Student: The target is an HTH marR-type domain-containing protein from Bacteroidales: MTEKKIDAVTENLSRILPILGKIFMKGVRAKTSYPPHVIFVMGALTHHGKLTMTGIGNHLSVPKPQVTTLIDRLIAEELVERLNDEKDRRIIYIQLTEKGKGRFKEIKSLMSESMKSALSELEEEMLDKLLLSSDAVCEALILLNEKFQQGYCHLTNSKASE

The starting minibinder is: MSEEEKRRIREELRRVFNQMEDTYRRFMAAVEAGRLDEEAREEVAGLVTEFFFRKLGYAALGKLLPGYKQRTYRLWDVYLEMERRYQERYLQ

The predicted pose of the binder on its target:
């Protein structure tokens, strides 16, 4: 039944996510004390260019006071900065500094190295199976992501950042 | 998603959260004794990471378990306080 297939795929993807997160973050924790929240904040700022504190909280699904504490630490490290909105100076945006962009690039490299190291421990037969299955997962998830983007495409494209 | 699958996910998240709390207590006990337990620090960071990604997987299933919002808030508080104590002791 199609319903049982959906349930099984959902369970598999839900089990995979924390395992991938631990592998990726192992490399980050070797060089930094950043939690995954930092990765998500820096990624969101890279994608959107800048966000308000409320916008960051929405992306993380985390209450604003905890976002504020994290952002204040990132500001103290000179990785992000506050900017006033050009039209309404009461609106404050957060964006990556040049130092922050470089740090996020380093973090992504650490995550990639950690995943490559973990995958290199697999026997070739298992790696072959993973390649085929990950291609199928990637194709399906790209399709799903395109469907979500179509629902919000006008707003996202009209807000395209510089 | 079946009710059995939801129960299993809930139990896994509860185990990770409880282990994080126990390890954090060991970290804070060391701090009170004038020491920094770096092994506990790294273990807490790993457990916070694991909980974060497990919760993301469950949220993708369209439901939040009772009390998991408060546990999510607690994880952030634990991590930030642990790192504040580390910075005060090792970087000052």

Tutor: Every structure and effect we discuss comes from a computer prediction of the interface, with nothing measured in a lab.

Student: What does R54Y do to the starting design?

Tutor: It is predicted to be advantageous. With Arg54 in its second helix, the binder has no reliable placement on the target, whereas Tyr54 rests against the target's Pro18. An aromatic face probably suits proline's nonpolar ring better than a flexible, charged chain does. This mutant becomes the template.

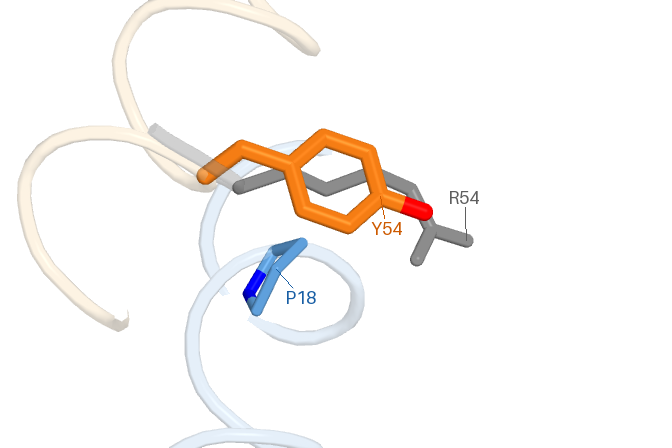
R54Y beside the target's Pro18, with the old side chain in gray, the new one in orange and target residues in blue. Throughout, dashed lines are the polar contacts of just the one model drawn; the text goes by what most predictions agree on, which may be fewer bonds.

Student: What about V48A, in the same helix?

Tutor: The predicted effect is negative. Val48 only grazes the target's Pro35 and His37, yet with alanine the binder has no clear docking position. Such light contacts don't explain the loss. Val48 stays.

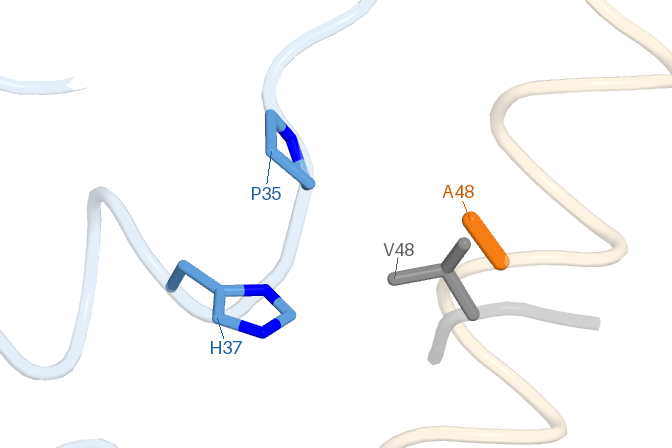
V48A with the target's Pro35 and His37.

Student: And F52S?

Tutor: That mutant is predicted to bind worse. Phe52 nestles against the target's Pro36, His37 and Phe40, and with serine the placement becomes uncertain. A small polar side chain presumably cannot cover this cluster of rings, so the template keeps Phe52.

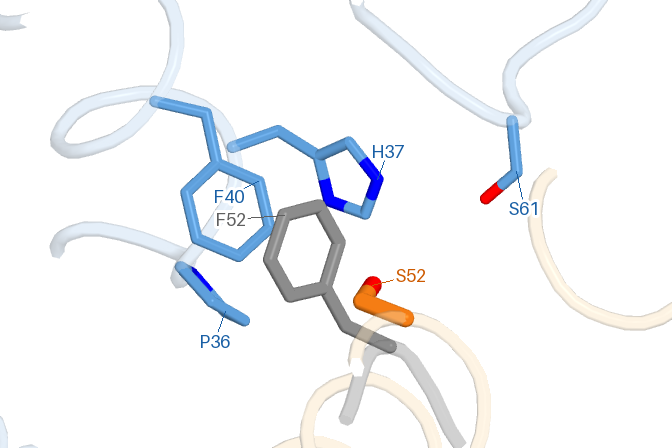
F52S with the target's Pro36, His37 and Phe40.

Student: How does F53L fare next door?

Tutor: It is predicted to be damaging. Phe53 lies across the target's Pro18, Gly21, Met25 and Pro36, while the leucine mutant finds no convincing fit. Leucine is also hydrophobic, so its shorter, branched shape may be the problem. Phe53 remains.

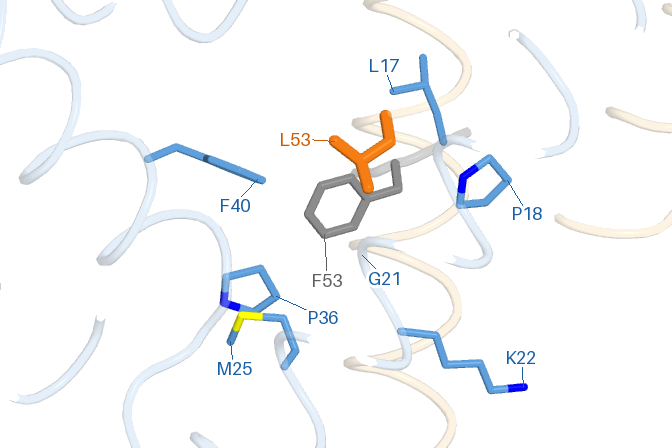
F53L with target residues including Pro18, Gly21, Met25 and Pro36.

Student: What happens with K55Y?

Tutor: The predicted effect is strongly positive. Lys55 merely brushes the target's Ser61, but Tyr55 hydrogen-bonds to the backbone of Leu60 and Ser61, where a target helix gives way to a loop. A rigid ring may hold the hydroxyl well placed for this.

The binder also shifts. Its Arg8 gains a salt bridge to the target's Asp7, and its Arg41 trades a hydrogen bond with Ser33 for bonds to the backbone of Arg29 and Ala30. Binder Glu42 loses a backbone bond with Arg29, while binder Glu5 escapes the like charge of the target's Glu11. The benefit may therefore be spread across the interface. This is the new template, carrying Tyr54 and Tyr55.

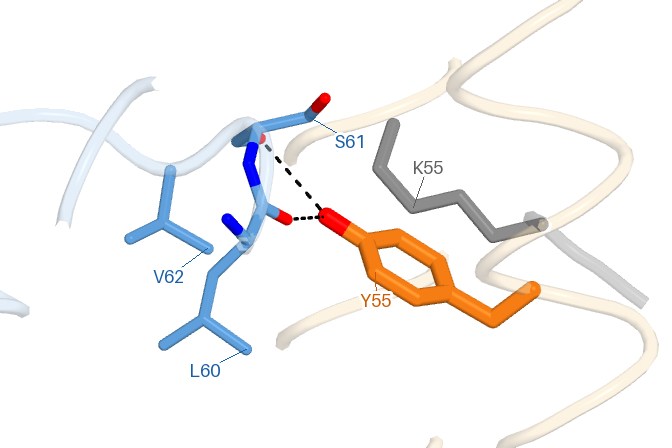
K55Y with the target's Leu60, Ser61 and Val62.

Student: What does Q87R do in the third helix?

Tutor: It is predicted to be tolerated, with no real change. Glutamine and arginine both hydrogen-bond to the backbone of the target's Ser33, so either donor seems to serve. Binder Trp76 gains a hydrogen bond to the target's Gln66, without evident benefit. The template is unchanged.

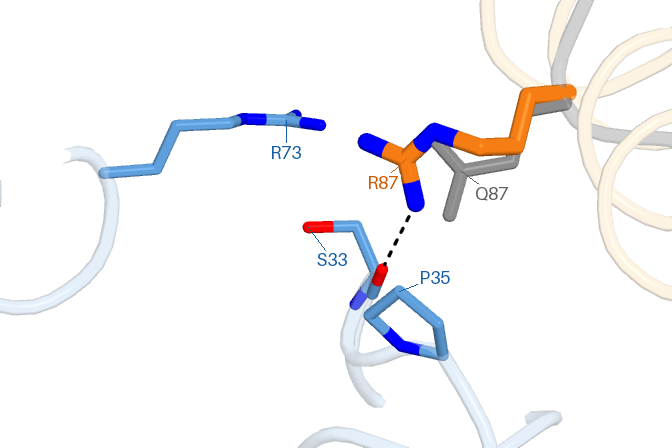
Q87R with the target's Ser33, Pro35 and Arg73.

Student: And K63R, back in the second helix?

Tutor: The predicted effect is neutral. Like lysine, arginine hydrogen-bonds to the target's Ser61 and the backbone of Asn58, though it packs less against Ser61. The Trp76 bond to Gln66 appears again. Both long, positive side chains seem adequate, and Lys63 stays.

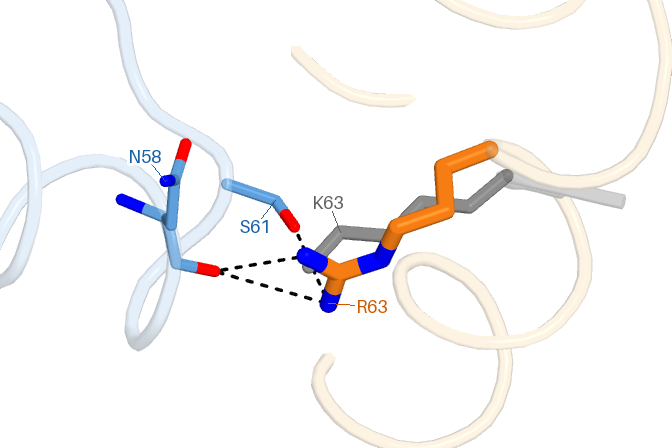
K63R with the target's Asn58 and Ser61.

Student: How about T72S?

Tutor: This mutant is predicted to bind about as well as the template. Thr72, in the third helix, hardly reaches the target's Ser61, and serine makes no lasting contact. There is apparently little to lose, and the mutation is not kept.

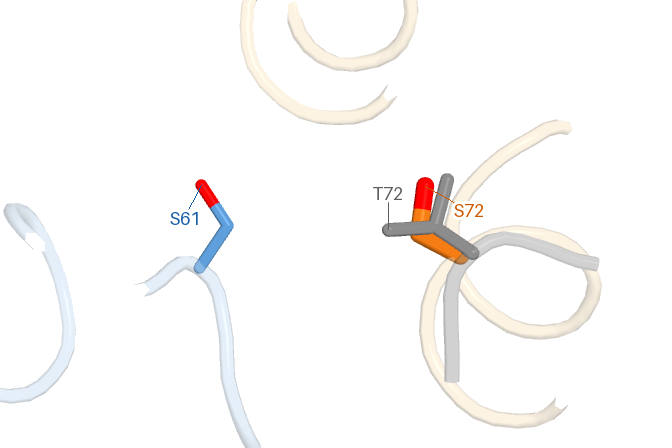
T72S with the target's Ser61.

Student: What if position 53 changes by F53M?

Tutor: That is predicted to be tolerated. Phe53 now contacts the target's Leu17, Pro18, Gly21 and Met25, and methionine retains Pro18 and Gly21. A ring thus seems dispensable here. Methionine's flexibility may let it fit where leucine cannot, but the leucine mutant lacks Tyr55, so the stronger template could also explain the difference. Phe53 stays.

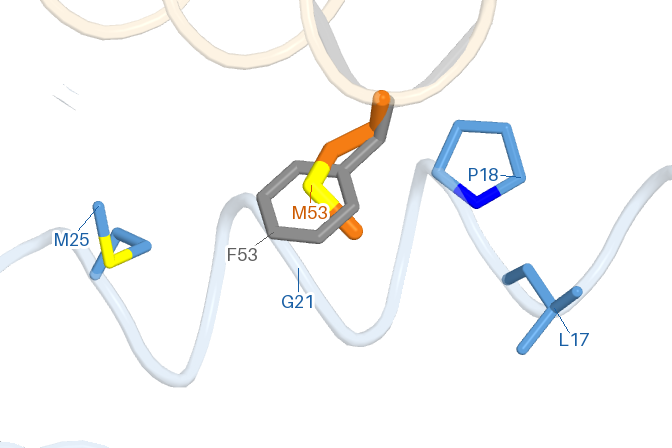
F53M with the target's Leu17, Pro18, Gly21 and Met25.

Student: What does A45M do?

Tutor: The prediction hardly moves. Ala45, in the second helix, sits against the target's Arg29, and methionine extends that contact to Lys26 and Ala30. Binder Arg41, however, loses its bond to the Arg29 backbone, which may offset the extra packing. Ala45 is retained.

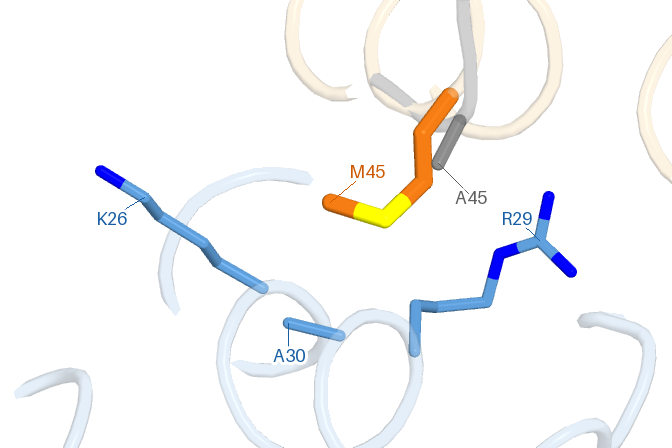
A45M with the target's Lys26, Arg29 and Ala30.

Student: And going smaller, with A45G?

Tutor: This too is predicted to be tolerated. Glycine scarcely meets Arg29, and the binder loses both its Arg8 salt bridge to Asp7 and its Phe53 packing on Met25. Those contacts seem expendable, and size at position 45 appears to matter little. The template keeps alanine.

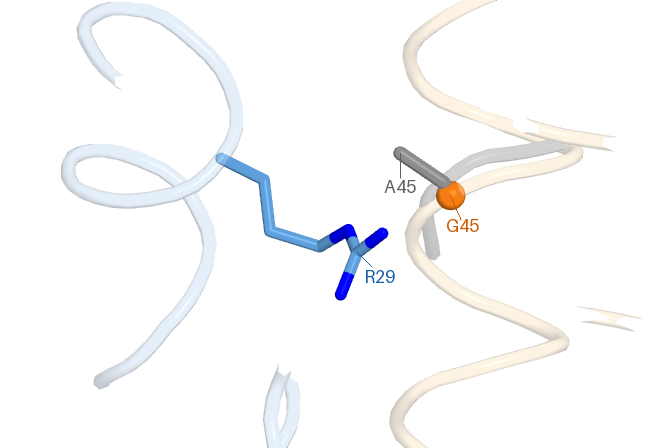
A45G with the target's Arg29.

Student: What is the effect of Y55E?

Tutor: The mutant is predicted to bind far worse. Tyr55 bonds to the target's backbone at Leu60 and Ser61, and with glutamate no dependable binding arrangement emerges. Glutamate is shorter and normally cannot donate a hydrogen bond to backbone carbonyls. Lysine can donate but also does worse than tyrosine, suggesting that the ring's shape or neutrality matters too. Tyr55 stays.

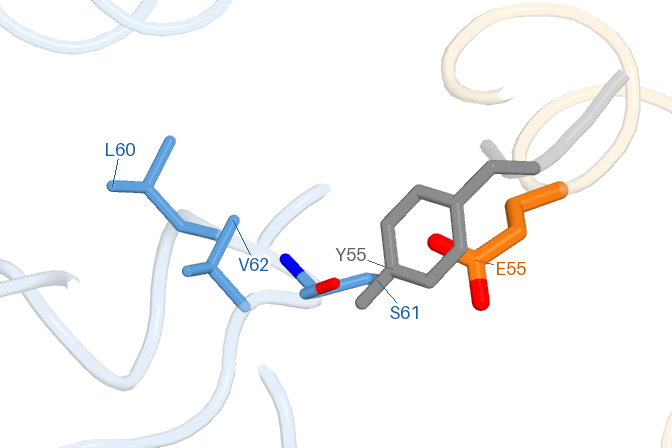
Y55E with the target's Leu60, Ser61 and Val62.

Student: How does E12I fare in the first helix?

Tutor: Its predicted effect is negligible. Glu12 hydrogen-bonds to the target's Ser14, whereas isoleucine only skims Thr10. Binder Arg15 gains a salt bridge to the target's Glu11, perhaps compensating. The mutation is not carried forward.

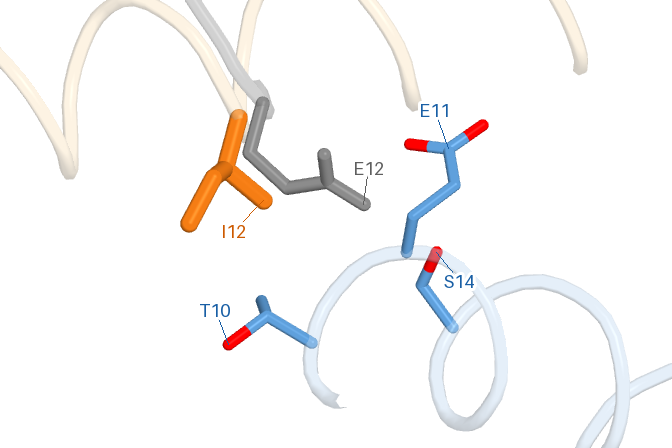
E12I with the target's Thr10, Glu11 and Ser14.

Student: What about E50Y?

Tutor: Predicted binding is about the same. Glu50, in the second helix, forms a salt bridge with the target's Lys22, while tyrosine lies against Pro18, Ile19 and Lys22. Nonpolar contact seems a fair exchange for the charge pair. Glu50 remains.

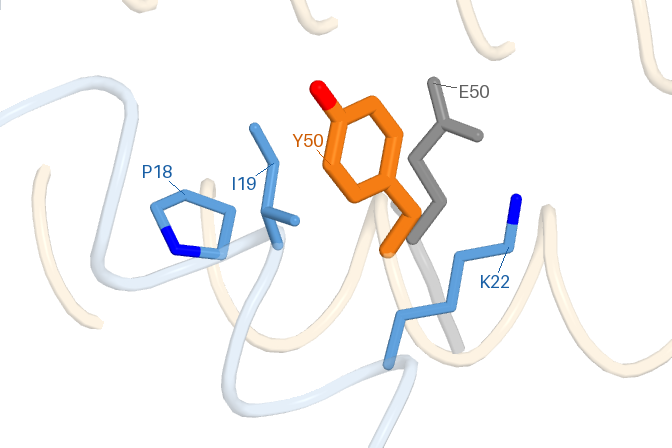
E50Y with the target's Pro18, Ile19 and Lys22.

Student: And D77N?

Tutor: It is predicted to be tolerated. Aspartate and asparagine both hydrogen-bond from the third helix to the target's Gln66, so the charge appears unnecessary. Binder Trp76 also bonds to Gln66, again without clear gain. The template keeps Asp77.

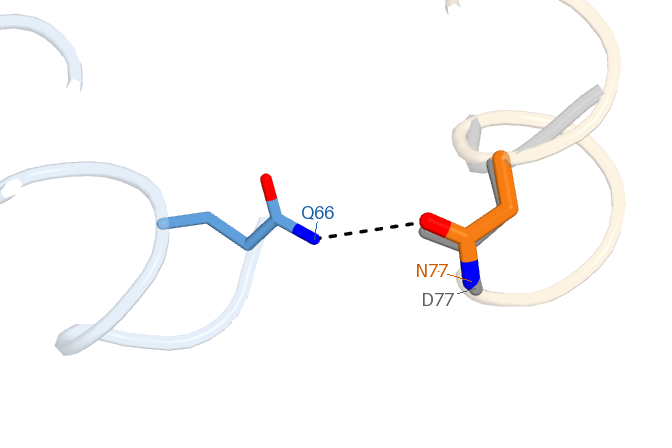
D77N with the target's Gln66.

Student: What does R15W do?

Tutor: The predicted effect is neutral. The binder's Arg15, in the first helix, has no persistent target contact, while tryptophan leans on the target's Ser14 and Arg15. Binder Glu42 gains packing and a salt bridge with Lys26, and binder Arg41 loses its bond to the Ala30 backbone. The added contacts bring no net advantage, so the mutation is left out.

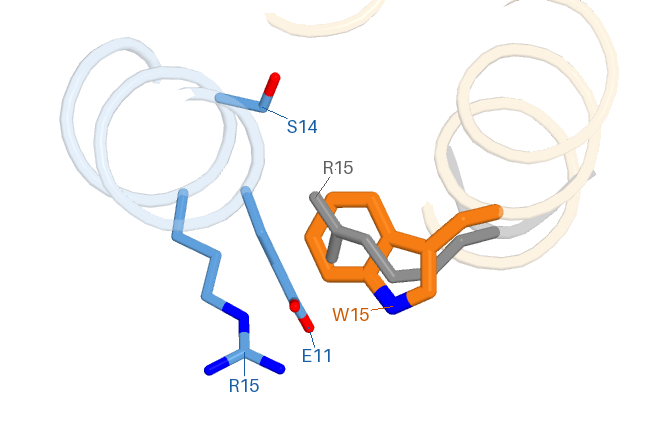
R15W with the target's Glu11, Ser14 and Arg15.

Student: Which design is best overall?

Tutor: The template with R54Y and K55Y, which has a confidently modelled interface and is predicted to bind far better than the start: MSEEEKRRIREELRRVFNQMEDTYRRFMAAVEAGRLDEEAREEVAGLVTEFFFYYLGYAALGKLLPGYKQRTYRLWDVYLEMERRYQERYLQ

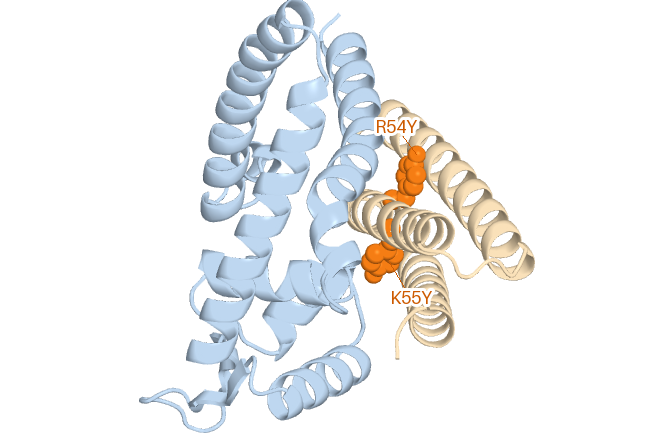
The final complex, with the target in pale blue, the binder in pale orange and the R54Y and K55Y side chains as orange spheres.

Student: So what does this target want from a binder?

Tutor: The predictions favor a run of large, mostly nonpolar side chains on the binder's second helix. Phe52 covers the target's Pro36, His37, Phe40 and Leu60. Position 53 takes phenylalanine or methionine against Pro18 and Gly21, Tyr54 rests on Pro18, and Tyr55 bonds to the backbone of Leu60 and Ser61. The binder's third helix adds Tyr73, Trp76 and Tyr79 against the target's Val62, Pro63, Pro36 and His37, though no mutant tests them.

Around this core, binder positions 63, 77 and 87 accept similar hydrogen-bonding side chains, and extra packing at 15, 45 or 50 brings no predicted gain. The predictions argue against glutamate or lysine at 55 and arginine at 54 and, at least before Tyr55 is present, against alanine at 48, serine at 52 and leucine at 53.